Q: The target is sporulation protein SsgA from Embleya: MAQQRRRSTAQDVLGDPEFVTNKSIRDYCNGGRLFCRDGSLELAMAAEELYAVLSQIAPVDALLAGRAGRKRAKDTSKHLIIAAEALKYAAGSMAKAYASFQKNYAAELQAAGVKSKPVKPAFKFEA

The starting design is a 77-residue minibinder: SENEEVAAAVDRLLDVIKSQLKDSKIFVPPDAGERFEAFAREVRAYVAEAAAQGPAVPPRATLREVMRRMREFLPSV

Backbone model:
């Protein structure tokens, strides 16, 4: 019997960073941003589905029909919207971490010959 | 109506995407706003056309197709 640790998706994206270069910082911040961005949209989509499904439930208590039933569905599904908004803010914070790094270490980046923006007209993949 | 609820849901989901572009400018392509607005127009037109076709296009199928398009669009920005 081999006991294996299962790594979650969050551990794969966010765990065990090796901050060794400006590029590794950039890749980490953008990877975390994409993870949170995609999760935010998926949660918002799930919230719409949950609301639609719950709005169609035939209530046991007749007082919960119609408007009251839609209120219950909204009261429940809104927590997925709150989760989506939390991930939205997390994605923005990951981007701000990288923007802050570029701002605060601009002189060091310049001294190393790292450009903060591509020069028109070249679209090039950076190594 | 059920069609109006789908249109409202689509607008809420488009707002989710739009807010991500504002908060992540350093990683977002410079033309992402233009790409988003074009995508949003196409999606809203699709929703309106589907609603005009009546019972031939179920509203929840419209919403699911919009969600599929949003997943396809999102990596481009």
């Amino acid at each position: 019997m081999a006991q294996q640790r299962r790594r979650s998706t969050a551990q794969d994206v966010l765990g065990d960073p090796e901050f060794v270069t400006n590029k590794s910082i950039r890749d980490y911040c953008n990877g975390g941003r994409l993870f949170c961005r995609d999760g935010s949209l998926e949660l918002a989509m799930a919230a719409e589905e949950l609301y639609a499904v719950l709005s169609q439930i035939a209530p046991v208590d007749a007082l919960l029909a119609g408007r009251a039933g839609r209120k219950r569905a909204k009261d429940t599904s809104k927590h997925l919207i709150i989760a989506a908004e939390a991930l939205k803010y997390a994605a923005g914070s990951m981007a701000k971490a990288y923007a802050s790094f570029q701002k605060n270490y601009a002189a060091e980046l310049q001294a190393a010959g790292v450009k903060s923006k591509p020069v028109k007209p070249a679209f090039k993949f950076e190594a | 109506s059920e069609n109006e609820e789908v249109a409202a849901a689509v607008d809420r989901l488009l707002d989710v995407i739009k807010s991500q572009l504002k908060d992540s400018k350093i990683f977002v392509p410079p033309d992402a706003g233009e790409r988003f607005e074009a995508f949003a127009r196409e999606v809203r037109a699709y929703v309106a056309e589907a609603a005009a076709q009546g019972p031939a296009v179920p509203p929840r199928a419209t919403l699911r197709e919009v969600m599929r398009r949003m997943r396809e669009f999102l990596p481009s920005v």

A: All structures and binding effects discussed here are predicted by computation rather than measured.

Q: Is the A9N variant predicted to weaken or strengthen the binder's association with the target?

A: Weaken it. A9, in the binder's first helix, rests against the target's E48. With asparagine there, the complex cannot be modelled reliably; a larger, polar side chain may fit this spot poorly.

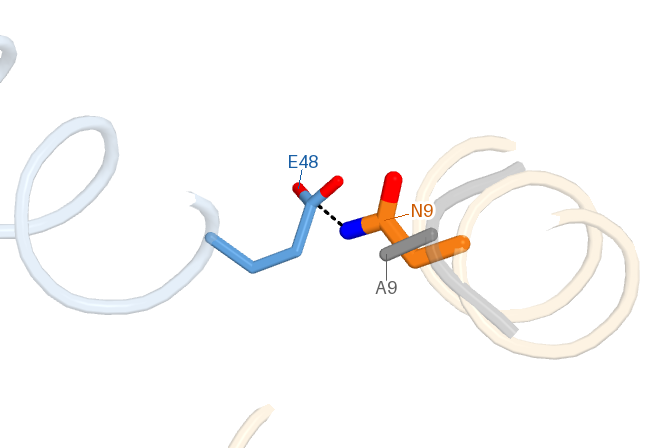
A9N beside the target's E48, with the old side chain gray, the new one orange and target residues blue, as in all the close-ups. Each close-up shows one of several predicted models, with close polar atoms joined by dashes; the description keeps to bonds found in a majority of the models.

Q: True or false: L74F would boost the binder's predicted affinity.

A: False; it goes down. Both residues, in the binder's third helix, touch the target's R37 and L41 and form a backbone hydrogen bond to R37. The contacts don't explain the loss, though a rigid ring may be harder to accommodate.

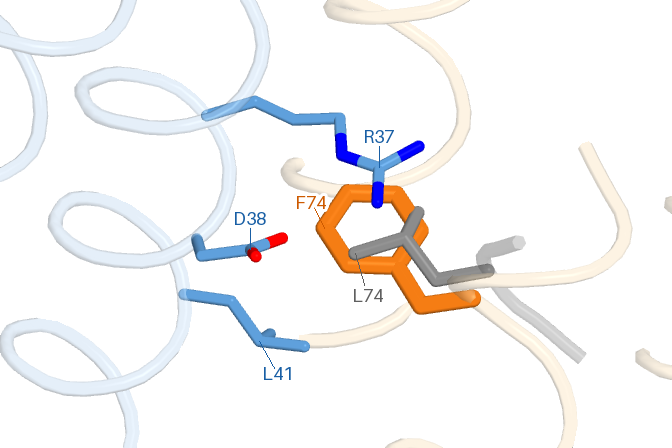
L74F with the target's R37, D38 and L41.

Q: What is your best estimate: does F27T strengthen, weaken or preserve binding?

A: Weakens it, by this estimate. The binder's F27 reaches from a loop to the target's C29, N30, R33, A95 and Y98. Threonine instead hydrogen-bonds to N30 and R33, and the binder's S19 gains a hydrogen bond to the target's K88. These apparently cannot replace the ring's broad packing.

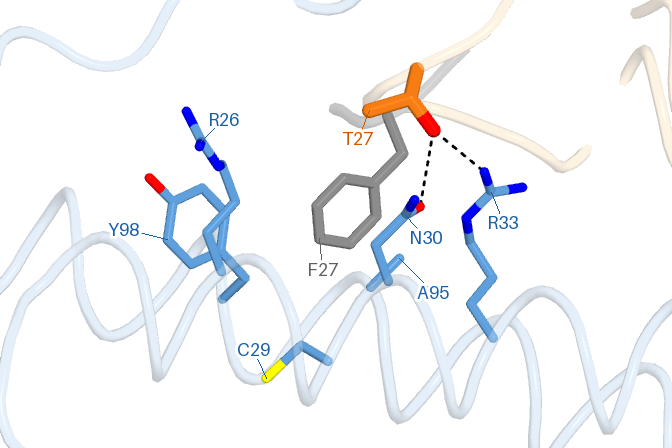
F27T among the target's N30, R33, A95 and Y98.

Q: Which way does computed affinity move with S24A/I26A/F27L?

A: Downward. In the binder's loop, A24 still meets the target's R33, A26 keeps Y98 and A99 but loses A95, and L27 trades C29 for the target's R26. Elsewhere, the binder's D23 gains contact with the target's G92, while its R64 loses a salt bridge to E49. Smaller side chains may fill the site less well, but no single edit can be blamed.

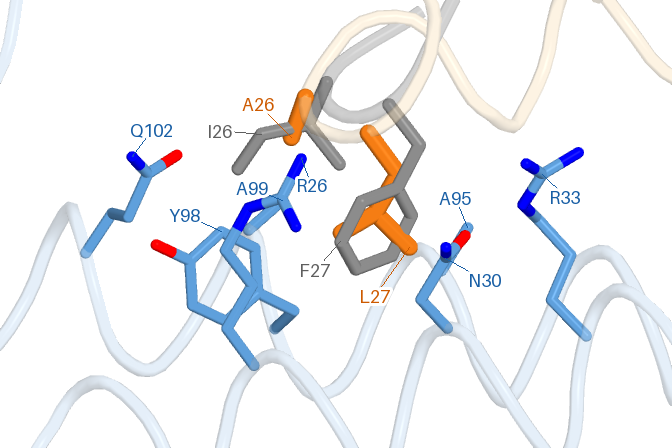
F27L and I26A near the target's R33, A95, Y98 and A99.

Q: Is the E5Q/F27N/M67R variant predicted to outperform the running best?

A: No; it underperforms badly, with no dependable model of the complex. The binder's E5 only grazed the target's Y51. The other edits remove the F27 ring and put a charge where the binder's M67 lay against the target's M45, both plausible costs.

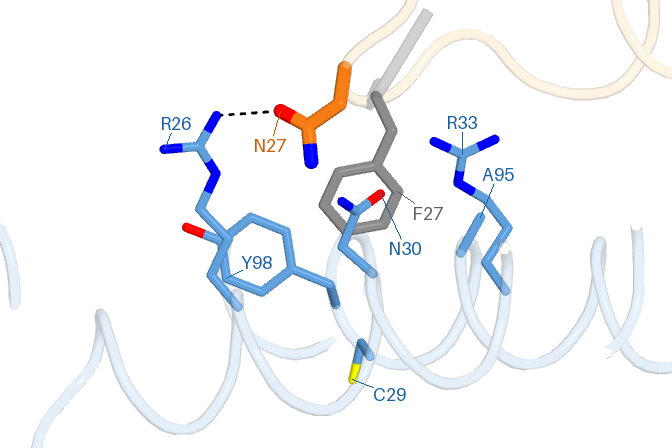
F27N near the target's N30, R33 and Y98.

Q: Does F27M/M67Q weaken or strengthen the modelled association?

A: It weakens it, and the binder's placement becomes uncertain. Methionine is hydrophobic but lacks the flat face F27 offered around the target's Y98, while glutamine is a more polar partner for the target's M45. Either could matter.

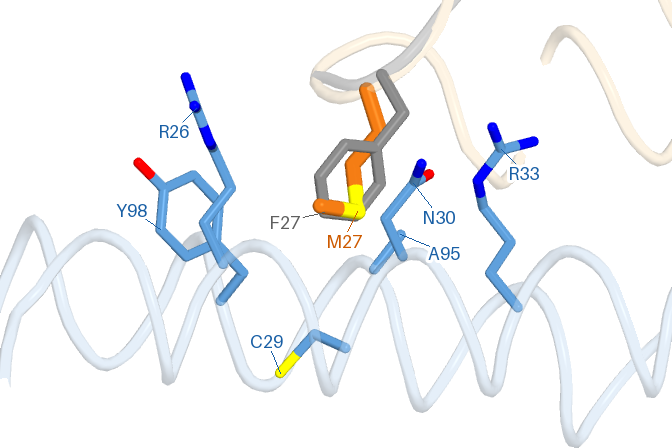
F27M with the target's R33, A95 and Y98.

Q: True or false: A9Q/R12K/L13G would raise predicted affinity.

A: False; it falls steeply, leaving no trustworthy binding geometry. All three binder positions met the target's E48, R12 through a salt bridge, and L13 also covered A44 and M45. Lysine keeps the charge, but glycine removes that cover and tends to destabilize helices, making it a likely contributor.

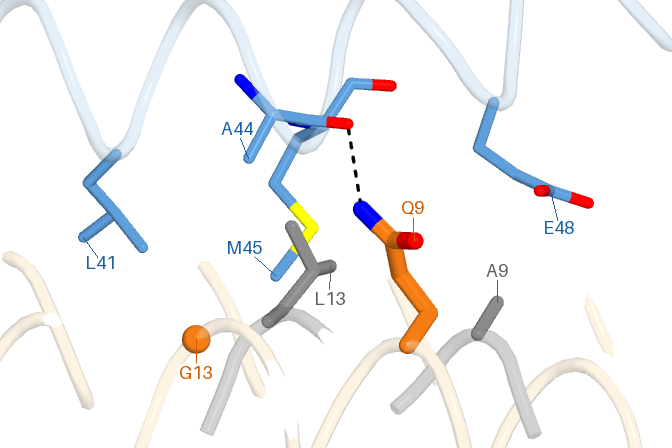
L13G and A9Q opposite the target's A44, M45 and E48.

Q: Would you estimate that D23M/F27A/R71W strengthens, weakens or preserves binding?

A: Weakens it, by this estimate. The binder's D23 only brushed the target's G92 and A95. However, alanine strips away the F27 ring, and tryptophan cannot reproduce the salt bridge from the binder's R71 to the target's E42. The new arrangement is too uncertain to read.

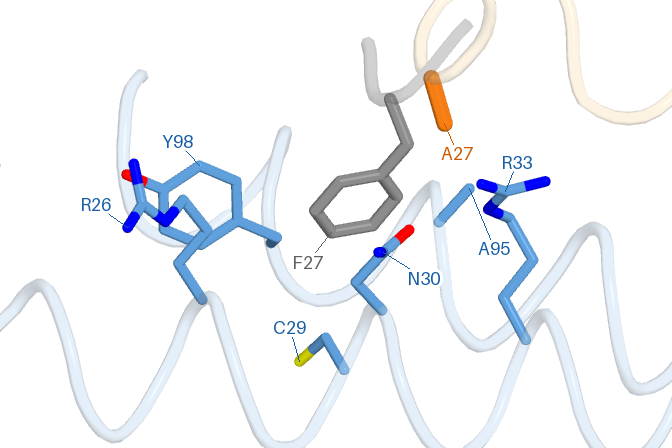
F27A near the target's C29, R33 and Y98.

Q: Where does predicted affinity go with R12H/M67L/R71K?

A: Sharply downward, and no reliable complex emerges. The binder's R12 and R71 paired with the target's E48 and E42, and both M67 and R71 touched its M45. Histidine is mostly uncharged, lysine has less reach and leucine is branched, so modest mismatches may add up.

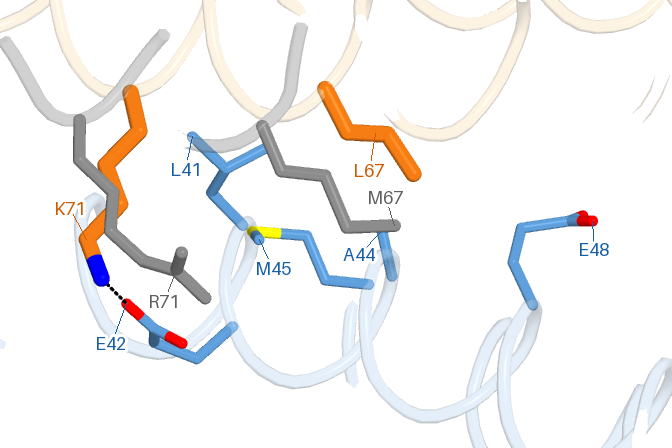
R71K and M67L by the target's E42 and M45.

Q: Is it correct that V16M/R60H/M67S beats the running best in predicted binding?

A: No; it is about on par. The binder's position 16 switches from the target's L41 to K88, H60 hydrogen-bonds to E49 in place of a salt bridge, and S67 still touches M45. The binder's S19 gains a hydrogen bond to K88, while its L13 loses E48. Gains and losses may cancel, and the starting design remains the running best.

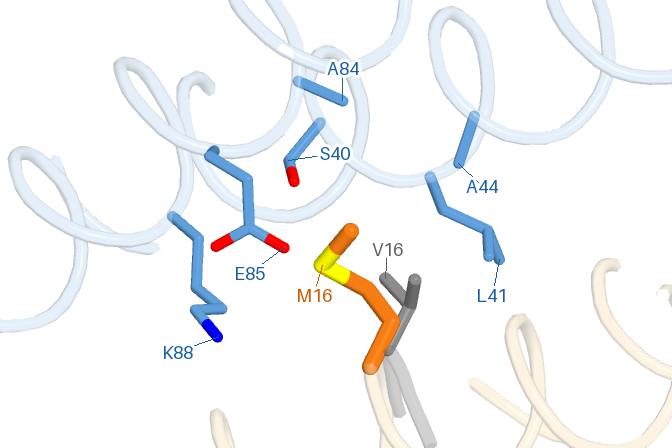
V16M with the target's L41 and K88.

Q: Is F27P/L74K expected to weaken or strengthen the association?

A: Weaken it, with no clear placement for the binder. Proline removes the ring that met the target's Y98 and constrains the loop. Lysine brings positive charge to where the binder's L74 touched the target's R37 and L41, probably an unwelcome setting.

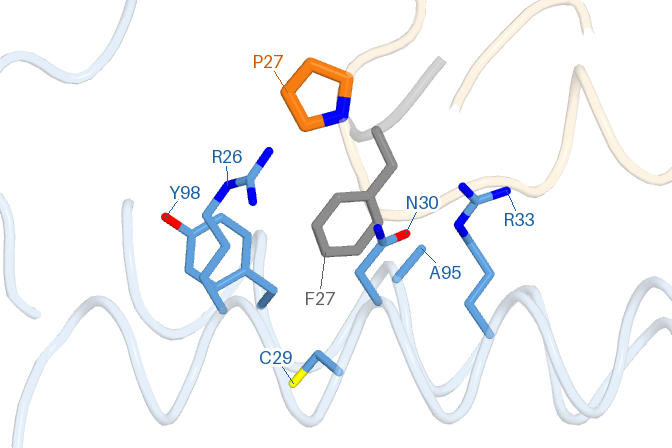
F27P, laid onto the earlier design's pose, near the target's R33 and Y98.

Q: True or false: A9Q/L13I would improve computed affinity.

A: False; it drops. The binder's Q9 adds hydrogen bonds to the target's E48, including its backbone. But I13 keeps M45 and E48 while losing A44, and the binder's V16 loses the target's L41. The lost packing may outweigh the polar gains.

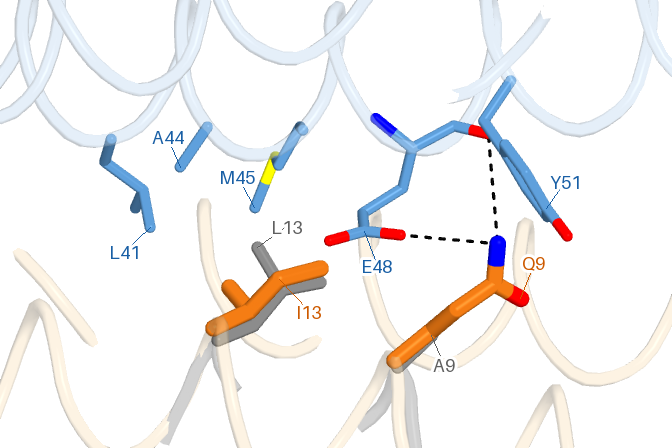
L13I and A9Q against the target's A44, M45 and E48.

Q: What is your estimate for Q20L/L74M: stronger, weaker or unchanged binding?

A: Much stronger, by this estimate, and both edits carry forward. In the binder's first helix, L20 keeps glutamine's contacts with the target's R37 and K88 and adds S40. M74 retains leucine's contacts, although the binder's V16 loses the target's L41. Leucine at 20 may suit the hydrocarbon stems of arginine and lysine, and flexible methionine may settle more comfortably, but their contributions aren't separated.

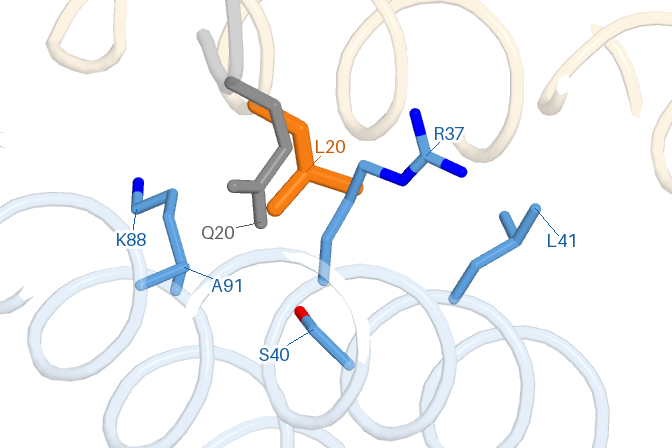
Q20L among the target's R37, S40 and K88.

Q: Which direction does modelled affinity take with L13R/V28I?

A: Far downward, without a credible model of the complex. The binder's V28 had only slight contact with the target's R33. The likelier culprit is arginine at 13, which puts a long, charged side chain where leucine fitted against the target's A44 and M45, even though acidic E48 is nearby.

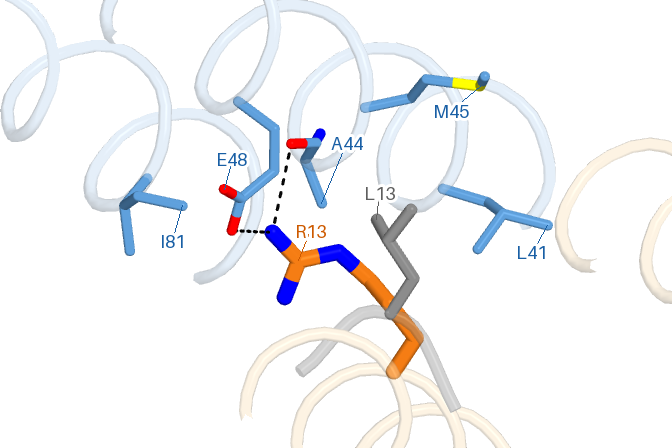
L13R facing the target's A44, M45 and E48.

Q: Should K25E/I26E/F36H outperform the running best, according to the predictions?

A: Yes; it does, and all three edits are kept. The binder's E26 gives up isoleucine's contacts with the target's A95 and A99, keeps Y98 and forms a salt bridge with the target's R26. The binder's F27 loses C29. Binder positions 25 and 36 make no consistent target contact before or after, so the charge pairing is the most visible explanation, though indirect effects are possible.

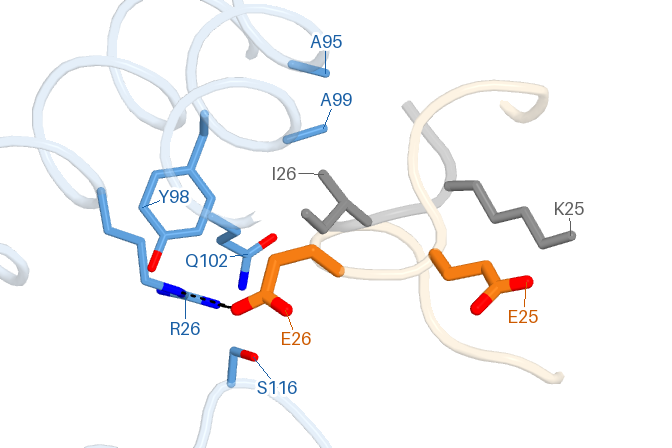
I26E and K25E near the target's R26 and Y98.

Q: Does M67Y/M74L weaken or strengthen the predicted association?

A: It weakens it. The binder's Y67 keeps the target's M45 and adds a hydrogen bond to E49, but the binder's M70 loses M45, perhaps displaced by the ring. Restoring leucine at 74 preserves the contacts with the target's R37 and L41. Either edit could be responsible.

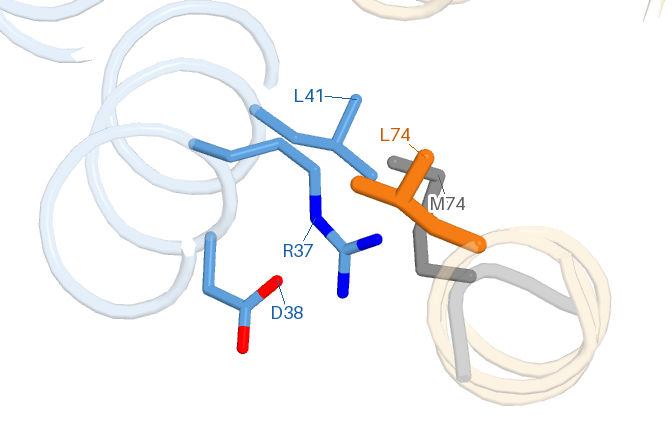
M74L beside the target's R37, D38 and L41.

Q: True or false: R60W would boost predicted affinity.

A: True; it goes up, and the edit is kept. The binder's R60 began with a salt bridge to the target's E49, but in the running best it only skims E49 and V53. Tryptophan lies against the target's A52, probably replacing a marginal contact with useful nonpolar packing.

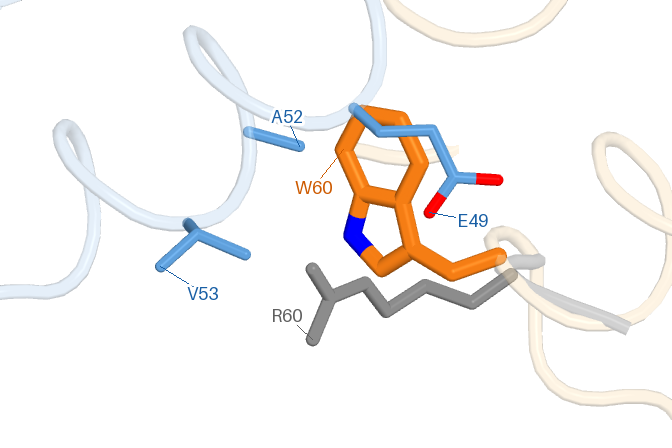
R60W with the target's E49, A52 and V53.

Q: Which design is best overall?

A: The one carrying Q20L/K25E/I26E/F36H/R60W/L74M, predicted to bind far better than the start, with a confidently modelled interface: SENEEVAAAVDRLLDVIKSLLKDSEEFVPPDAGERHEAFAREVRAYVAEAAAQGPAVPPWATLREVMRRMREFMPSV

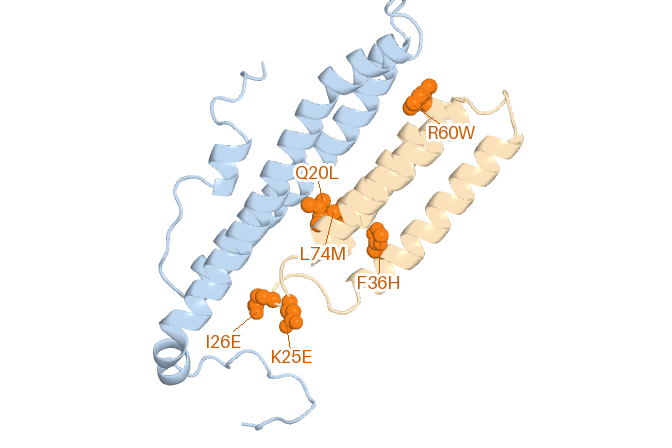
The whole final complex, with the target pale blue, the binder pale orange and side chains that differ from the start as orange spheres.

Q: What does this target want from a binder?

A: The predictions favor a hydrophobic core along the target's L41, A44 and M45, supplied by the binder's L13, V16, I17, M67, M70 and M74. The binder's L20 extends it toward the target's R37 and K88, and W60 covers A52. Alanine suits binder position 9, and phenylalanine suits 27, against the target's N30, R33, A95 and Y98; every variant replacing either fared worse.

Around that core, the favored design pairs opposite charges: the binder's R12, R71 and E26 with the target's E48, E42 and R26, respectively. The predictions argue against asparagine at binder position 9, phenylalanine at 74 and trading packing for hydrogen bonds. More tentatively, since these came with other edits, they discourage glycine or arginine at 13 and positive charge at 67 or 74.